# Editing a nanobody against a putative pre-16S rRNA nuclease

The target was a putative pre-16S rRNA nuclease from Candidatus Magasanikbacteria, possibly a single domain of it. The binding site spanned a helix, the loop leading into it, neighboring strands and part of the C-terminal helix.

Target sequence: MYPILGIDYGTARIGCAIADAATHIPLPHATIQVKTKEDAFARIVRMVSDERIATVVVGLPLGQEGKETPMSAKAHAFGEELKQKINANVVFEDERYTSRMGKEASNPKEQRTKGNADQRAAMFIVERFIGRL

Starting nanobody (VHH): QVQLQESGGGLVQPGGSLRLSCAASGSTSKIIYTGWYRQDPGKGRELVALIARNGRILYAGSVKGRFTISRDNAKNTVYLEMSSLKPEDTAVYYCNALSSQGGGLLLSFWGQGTQVTVSS

Predicted complex (target, then binder):
């Protein structure tokens, strides 16, 4: 179900990656600096419309042994609220199962060519979802 | 599959109290979050309160201190105790559950909603 938007949710920044219908390859797309929750929703709603997103995948940063964390609760609520504001499907991925596990933030040169850590986390979320298809 | 049934809505005066119930059935052992969302006419649903399987709780700022979410595991039921109710709390209240499907897949389920009306 392409295009697919991946969301690495955070209270300060939201990382975004898109896999388009032609290539199916997740690529960095944007980082949203969160000023208010309402502004963050508005920016993502616009992105979904502008990029004609069919599926949004929200990562849940669950902790050790799958334990719920304060951030995973916020990411879940964000995804459920987002679903009510868009015409795309919204699904969730447990971030413990993405390629992000064990990777460090890249140096500045890699960030310019491969996206920053937030965008790469979003790419891995999309990659995991695609692997189910 | 998870089925959710809300109950306990109604008409109440400002300053009053209500208790909402969300009874879960089906594959309930895989639920990691249960929560309450509310919806004004013409708007999307917004978070009210969320309780994790491990007991961690998140409230919306507008209800913190007035609402209490709790869970009775023996009954597979989550409650929302609402006190000091205000007219702006008027909404349809929906129960939501997020369930693990294995391999990192997470699916959400919704109830049908229960109306809460706060008016003099």

All structures and outcomes here came from computation, not experiment. Numbering is sequential along each chain, with no antibody scheme applied. Every edit was made in the nanobody, and each mutant was compared with the working design, the best one up to that point.

## Y33->I

The Y33->I mutant was predicted to be a far weaker binder than the starting design. In CDR1, Y33 had rested against target E68, S72, A73 and H76, hydrogen bonding to S72 and the backbones of T69 and A73. Isoleucine has neither the ring nor the hydroxyl, and the mutant could not be placed reliably.

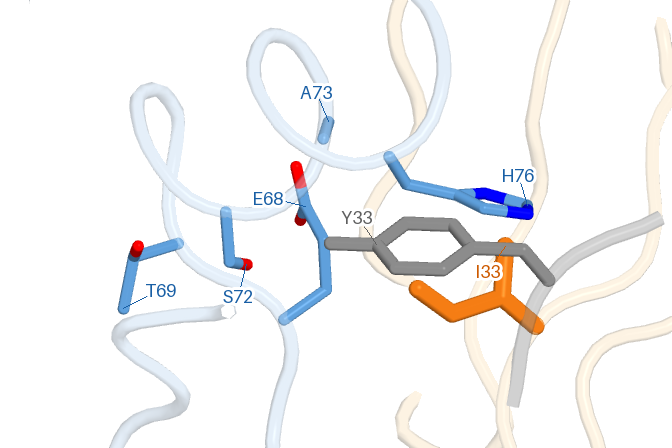
Y33->I near target E68, T69, S72, A73 and H76, with the old side chain gray, the new one orange and target residues blue. Here and below, any dashes link polar atoms that lie close in one sampled model; the text counts only contacts that most of the models share.

## G104->E

One would expect G104->E to bind much more weakly than the working design. This CDR3 glycine had made a backbone-to-backbone hydrogen bond with target D94, and the mutant's binding position was uncertain. Glutamate may have restricted the loop's shape or brought unwelcome negative charge near D94.

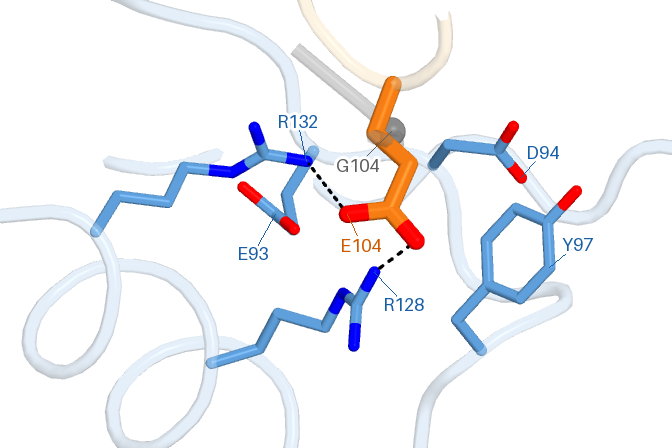
G104->E with target E93, D94, Y97, R128 and R132.

## Y33->L

For Y33->L, the computed verdict was strongly unfavorable. Again, no dependable model of the complex emerged. Leucine branches farther from the backbone than isoleucine, so the shared result suggested that hydrophobic bulk alone could not replace tyrosine's flat ring and hydrogen bonds.

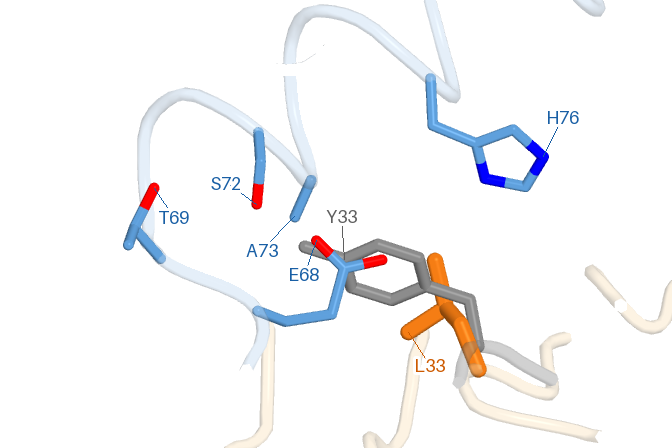
Y33->L with target E68, T69, S72, A73 and H76.

## L50->V

Carrying L50->V, the modelled complex appeared about as stable as the working design's. In CDR2, L50 had leaned on target A73, which the shorter valine only grazed, while nanobody Y37 gained contact with target A77. The small trim seemed tolerable but offered no advantage, so leucine stayed.

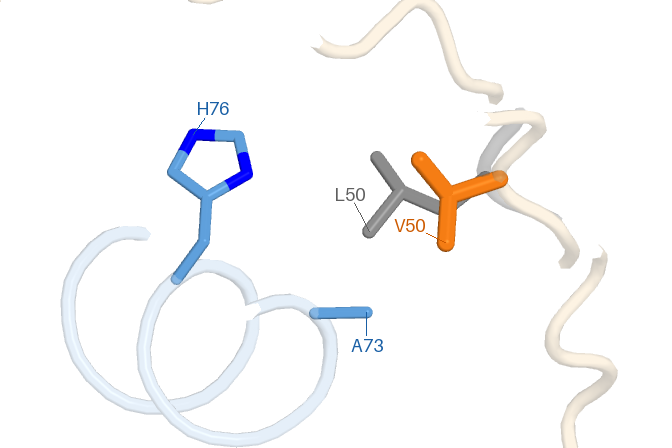
L50->V with target A73 and H76.

## S100->R

The predicted interface of S100->R was better than the working design's. This CDR3 serine had made no lasting contact. Arginine reached target D94 to form a salt bridge and hydrogen bonded to the backbone of G66, while nanobody L107 picked up target V91. These gains apparently outweighed the like charge of nearby target R96, and the edit was carried forward.

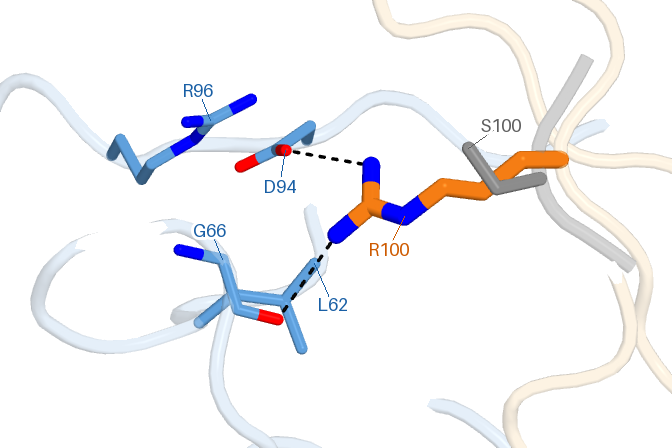
S100->R with target L62, G66, D94 and R96.

## L105->D

L105->D, in CDR3, was predicted to disfavor binding. Leucine had nestled against target V91, F129 and R132, whereas aspartate formed only a salt bridge with R132. Nanobody S108 gained a hydrogen bond to target K83, but Y33, R100 and G103 lost hydrogen bonds to the target. The new charge pair probably could not repay those losses and the uncovered hydrophobic patch.

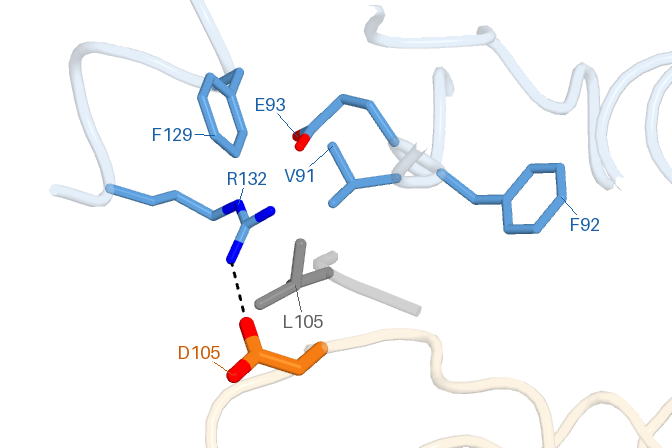
L105->D with target V91, F92, E93, F129 and R132.

## L98->P

The L98->P mutant was a far weaker binder in the prediction. In CDR3, L98 had lain against the rings of target H76 and F92; with proline, no trustworthy arrangement was found. Proline has less reach and constrains the backbone, and either could have spoiled the fit.

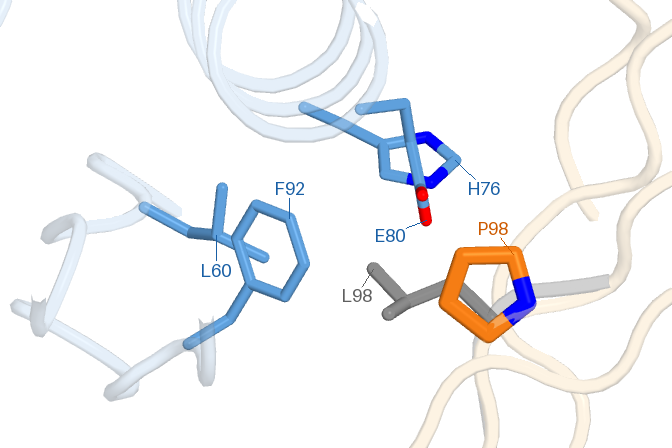
L98->P laid onto the earlier design's pose, with target L60, H76, E80 and F92.

## L58->D

One would expect L58->D to bind more tightly than the working design. This CDR2 leucine had contacted target A73 and K74. Aspartate only brushed A73, and nanobody I32 lost contact with target E68, so these contacts did not explain the gain. Attraction to the positive K74 was a plausible reason. The edit joined R100 in the working design.

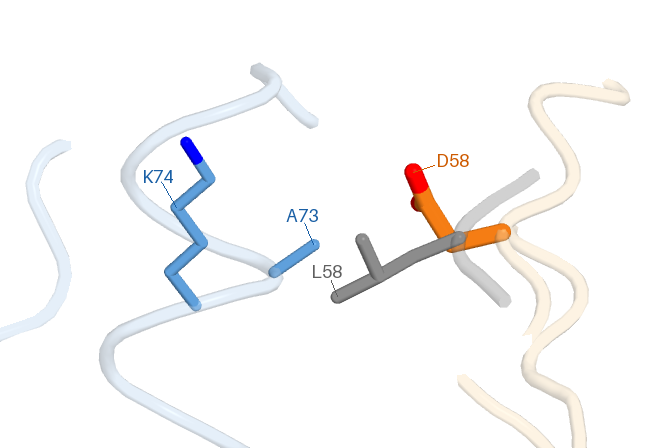
L58->D with target A73 and K74.

## R56->Y

The computed call on R56->Y was favorable. In CDR2, arginine had touched target P70, while tyrosine covered both P70 and A73. Nanobody I32 regained target E68, although L50 loosened its contact with A73. An aromatic ring likely suited this small nonpolar surface better than a flexible, charged chain. The working design now carried R100, D58 and Y56.

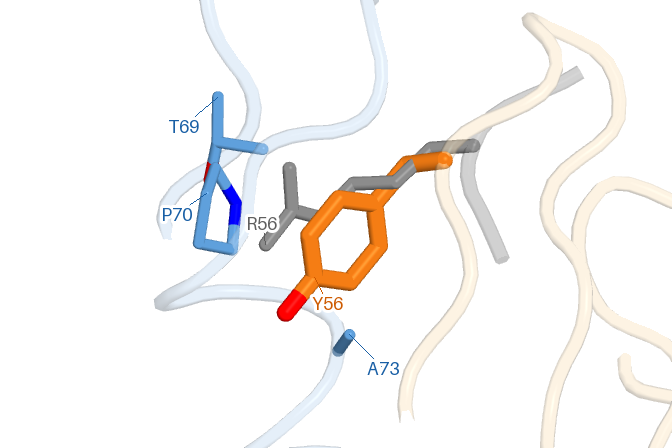
R56->Y with target T69, P70 and A73.

## L98->Y

With L98->Y, the modelled complex appeared much less stable than the working design's. Leucine's fit against target H76 and F92 gave way to an uncertain placement of the nanobody. Tyrosine may have been too bulky, and together with the proline result this suggested a space closely matched to leucine.

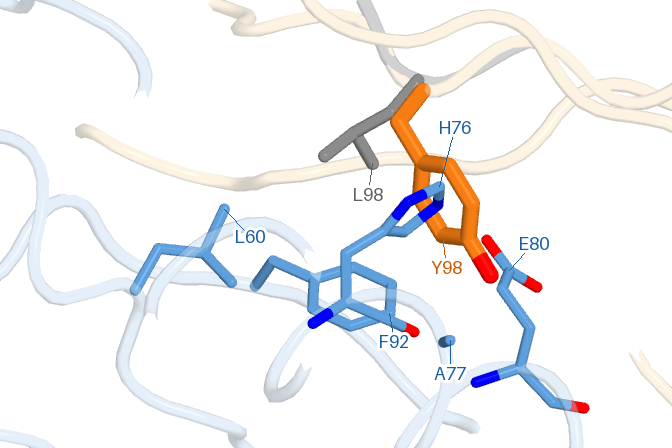
L98->Y laid onto the earlier design's pose, with target L60, H76, A77, E80 and F92.

## Y33->R

The interface predicted for Y33->R was far worse than the working design's. Arginine formed a salt bridge with target E68, touched A73 and H76, and hydrogen bonded to H76 and the backbones of S72 and A73. However, tyrosine's bonds to the target's S72 side chain and T69 backbone vanished, and nanobody I32, R45 and L47 lost contacts while N54 and S108 gained some. Polar contacts apparently could not stand in for tyrosine's particular shape.

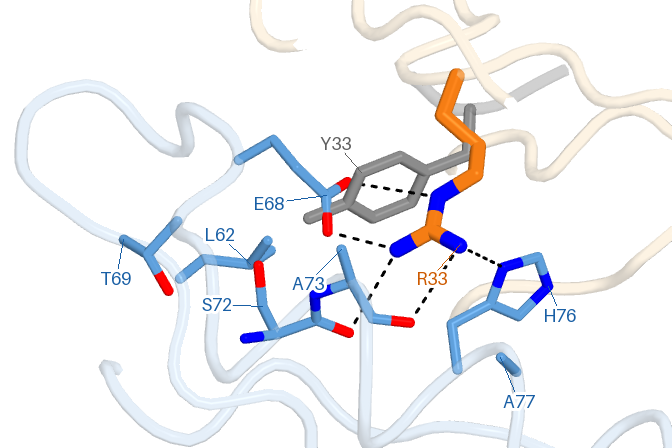
Y33->R with target L62, E68, T69, S72, A73, H76 and A77.

## L50->Y

L50->Y strongly disfavored binding in the model. Leucine by now only skimmed target A73 and H76, and tyrosine sat more firmly on A73. Yet nanobody Y33 lost target H76, Y56 lost A73, and R45 lost its hydrogen bond to Q84. The large ring probably crowded more useful neighbors.

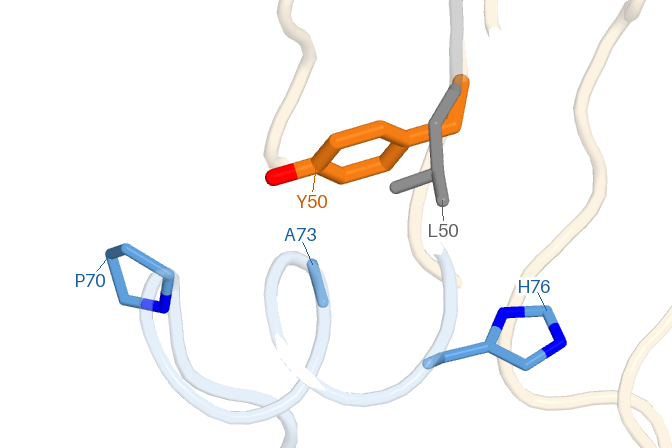
L50->Y with target P70, A73 and H76.

## Y56->V

The Y56->V mutant was predicted to be a weaker binder than the working design. Where tyrosine had covered target P70 and A73, valine made only glancing contact with E68, T69 and P70. Nanobody L50 recovered target A73, but I32 lost L62. Valine seemed too short to span the surface, so Y56 stayed.

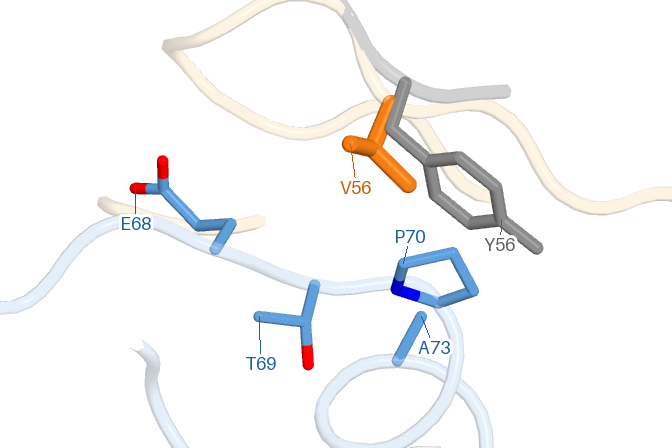
Y56->V with target E68, T69, P70 and A73.

## S108->A

One would expect S108->A to bind far more weakly. This CDR3 serine had hydrogen bonded to target E80, whereas alanine merely grazed E80 and K83. Nanobody N54 also lost a backbone hydrogen bond to target E68. Since alanine is serine without the hydroxyl, that group appeared to matter greatly.

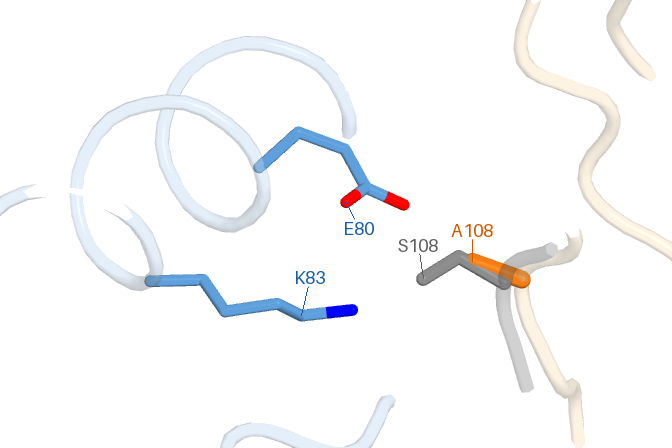
S108->A with target E80 and K83.

## L50->A

The prediction for L50->A was unfavorable. Leucine's light contact with target A73 and H76 disappeared, and nothing replaced it. With valine tolerated in an earlier background and tyrosine costly, the position seemed to need a medium-sized filler, perhaps to support its neighbors.

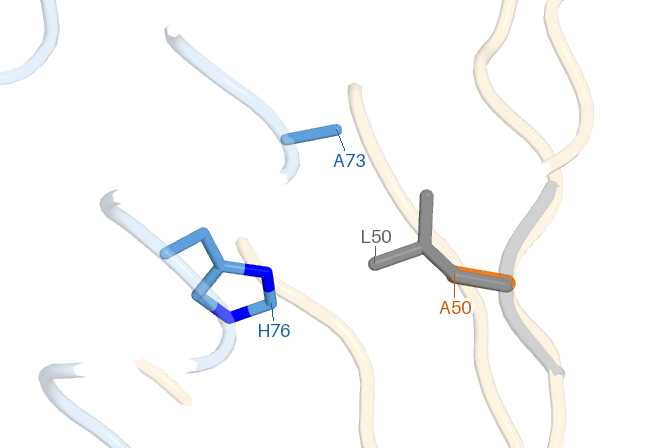
L50->A with target A73 and H76.

## R100->A

Carrying R100->A, the modelled complex appeared less stable than the working design's. Alanine gave up the salt bridge to target D94 and the hydrogen bond to G66. Nanobody R53 and G104 gained contacts, but R45 lost its bond to target Q84, and L105 slipped off V91 and F129. This supported the idea that arginine's reach and charge had driven the earlier gain.

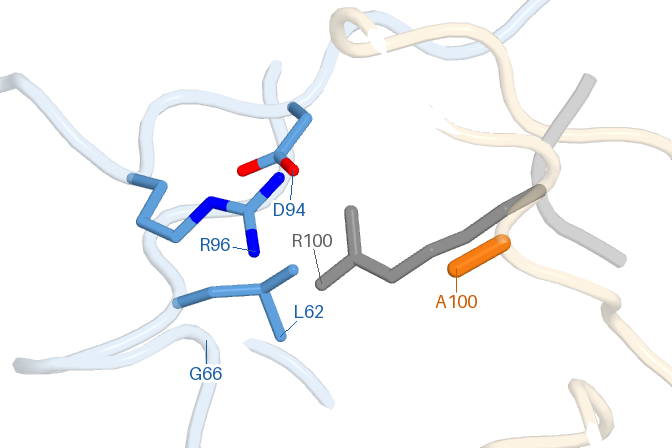
R100->A with target L62, G66, D94 and R96.

## R53->P

R53->P gave a much poorer predicted interface. In CDR2, arginine had been only lightly in touch with target E68, and proline sat closer against it. However, nanobody N54 lost a backbone hydrogen bond to E68, R45 its bond to Q84, and R100 its salt bridge to D94. Proline may have distorted the loop and shifted the nanobody.

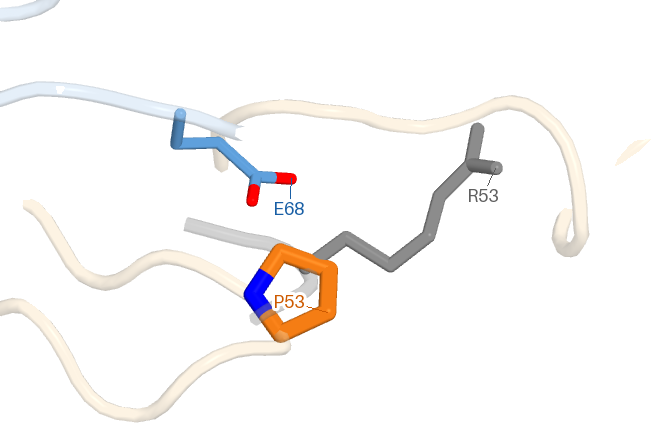
R53->P with target E68.

## S108->K

S108->K was computed to disfavor binding heavily. Serine had hydrogen bonded to target E80, and although lysine could in principle pair with that glutamate, the mutant yielded no reliable binding geometry. Taken with the alanine result, this suggested room for only a small hydrogen bond donor.

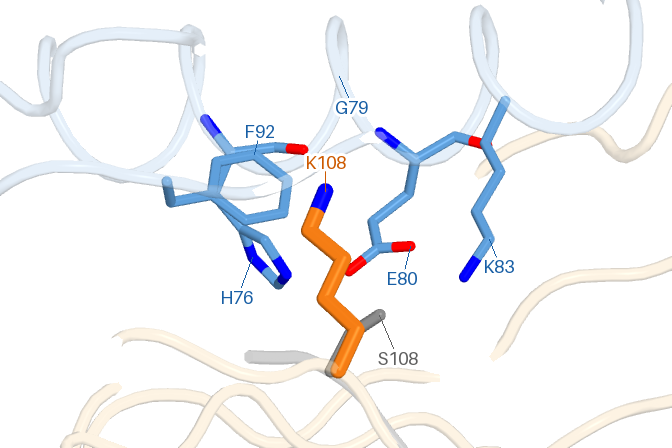
S108->K laid onto the earlier design's pose, with target H76, G79, E80, K83 and F92.

## The final design

The best design overall was R56->Y + L58->D + S100->R, predicted to bind far better than the start.

Final sequence: QVQLQESGGGLVQPGGSLRLSCAASGSTSKIIYTGWYRQDPGKGRELVALIARNGYIDYAGSVKGRFTISRDNAKNTVYLEMSSLKPEDTAVYYCNALSRQGGGLLLSFWGQGTQVTVSS

Its interface was modelled with confidence. In it, nanobody D58 formed a salt bridge with target K74, consistent with the attraction inferred earlier.

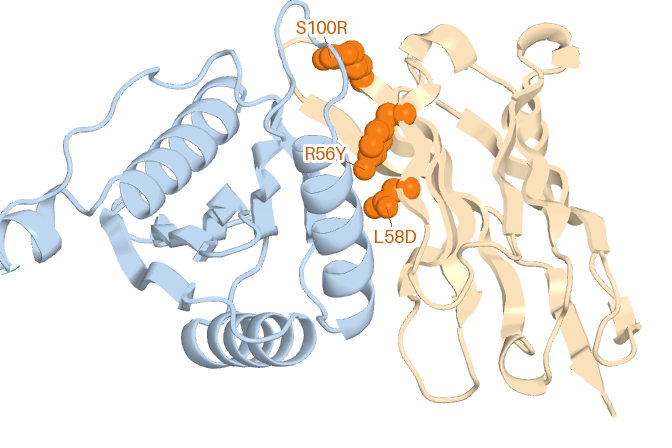
The whole final complex, with the target pale blue, the nanobody pale orange and side chains that differ from the start as orange spheres.

## What this target wants from a binder

The predictions favored a closely fitted core: tyrosine at nanobody position 33 against target E68, S72, A73 and H76, leucine at 98 against H76 and F92, and serine at 108 bonding to E80. CDR3 did best with glycine at 104 beside target D94 and a hydrophobic leucine at 105 over V91 and F129. Nanobody N54, N96 and L106 also made extensive contacts, but were never varied.

Around that core, the predictions favored arginine at 100 reaching target D94, an acid at 58 near K74, an aromatic ring at 56 over P70 and A73, and a medium aliphatic side chain at 50.

They argued against proline at 53 or 98, bulky replacements at 50, 98 or 108, acids at 104 or 105, and trimming 50, 100 or 108 to alanine. New salt bridges accompanied predicted gains when they recruited an idle or peripheral position, and losses when they displaced a well-fitted side chain such as the nanobody's Y33 or L105.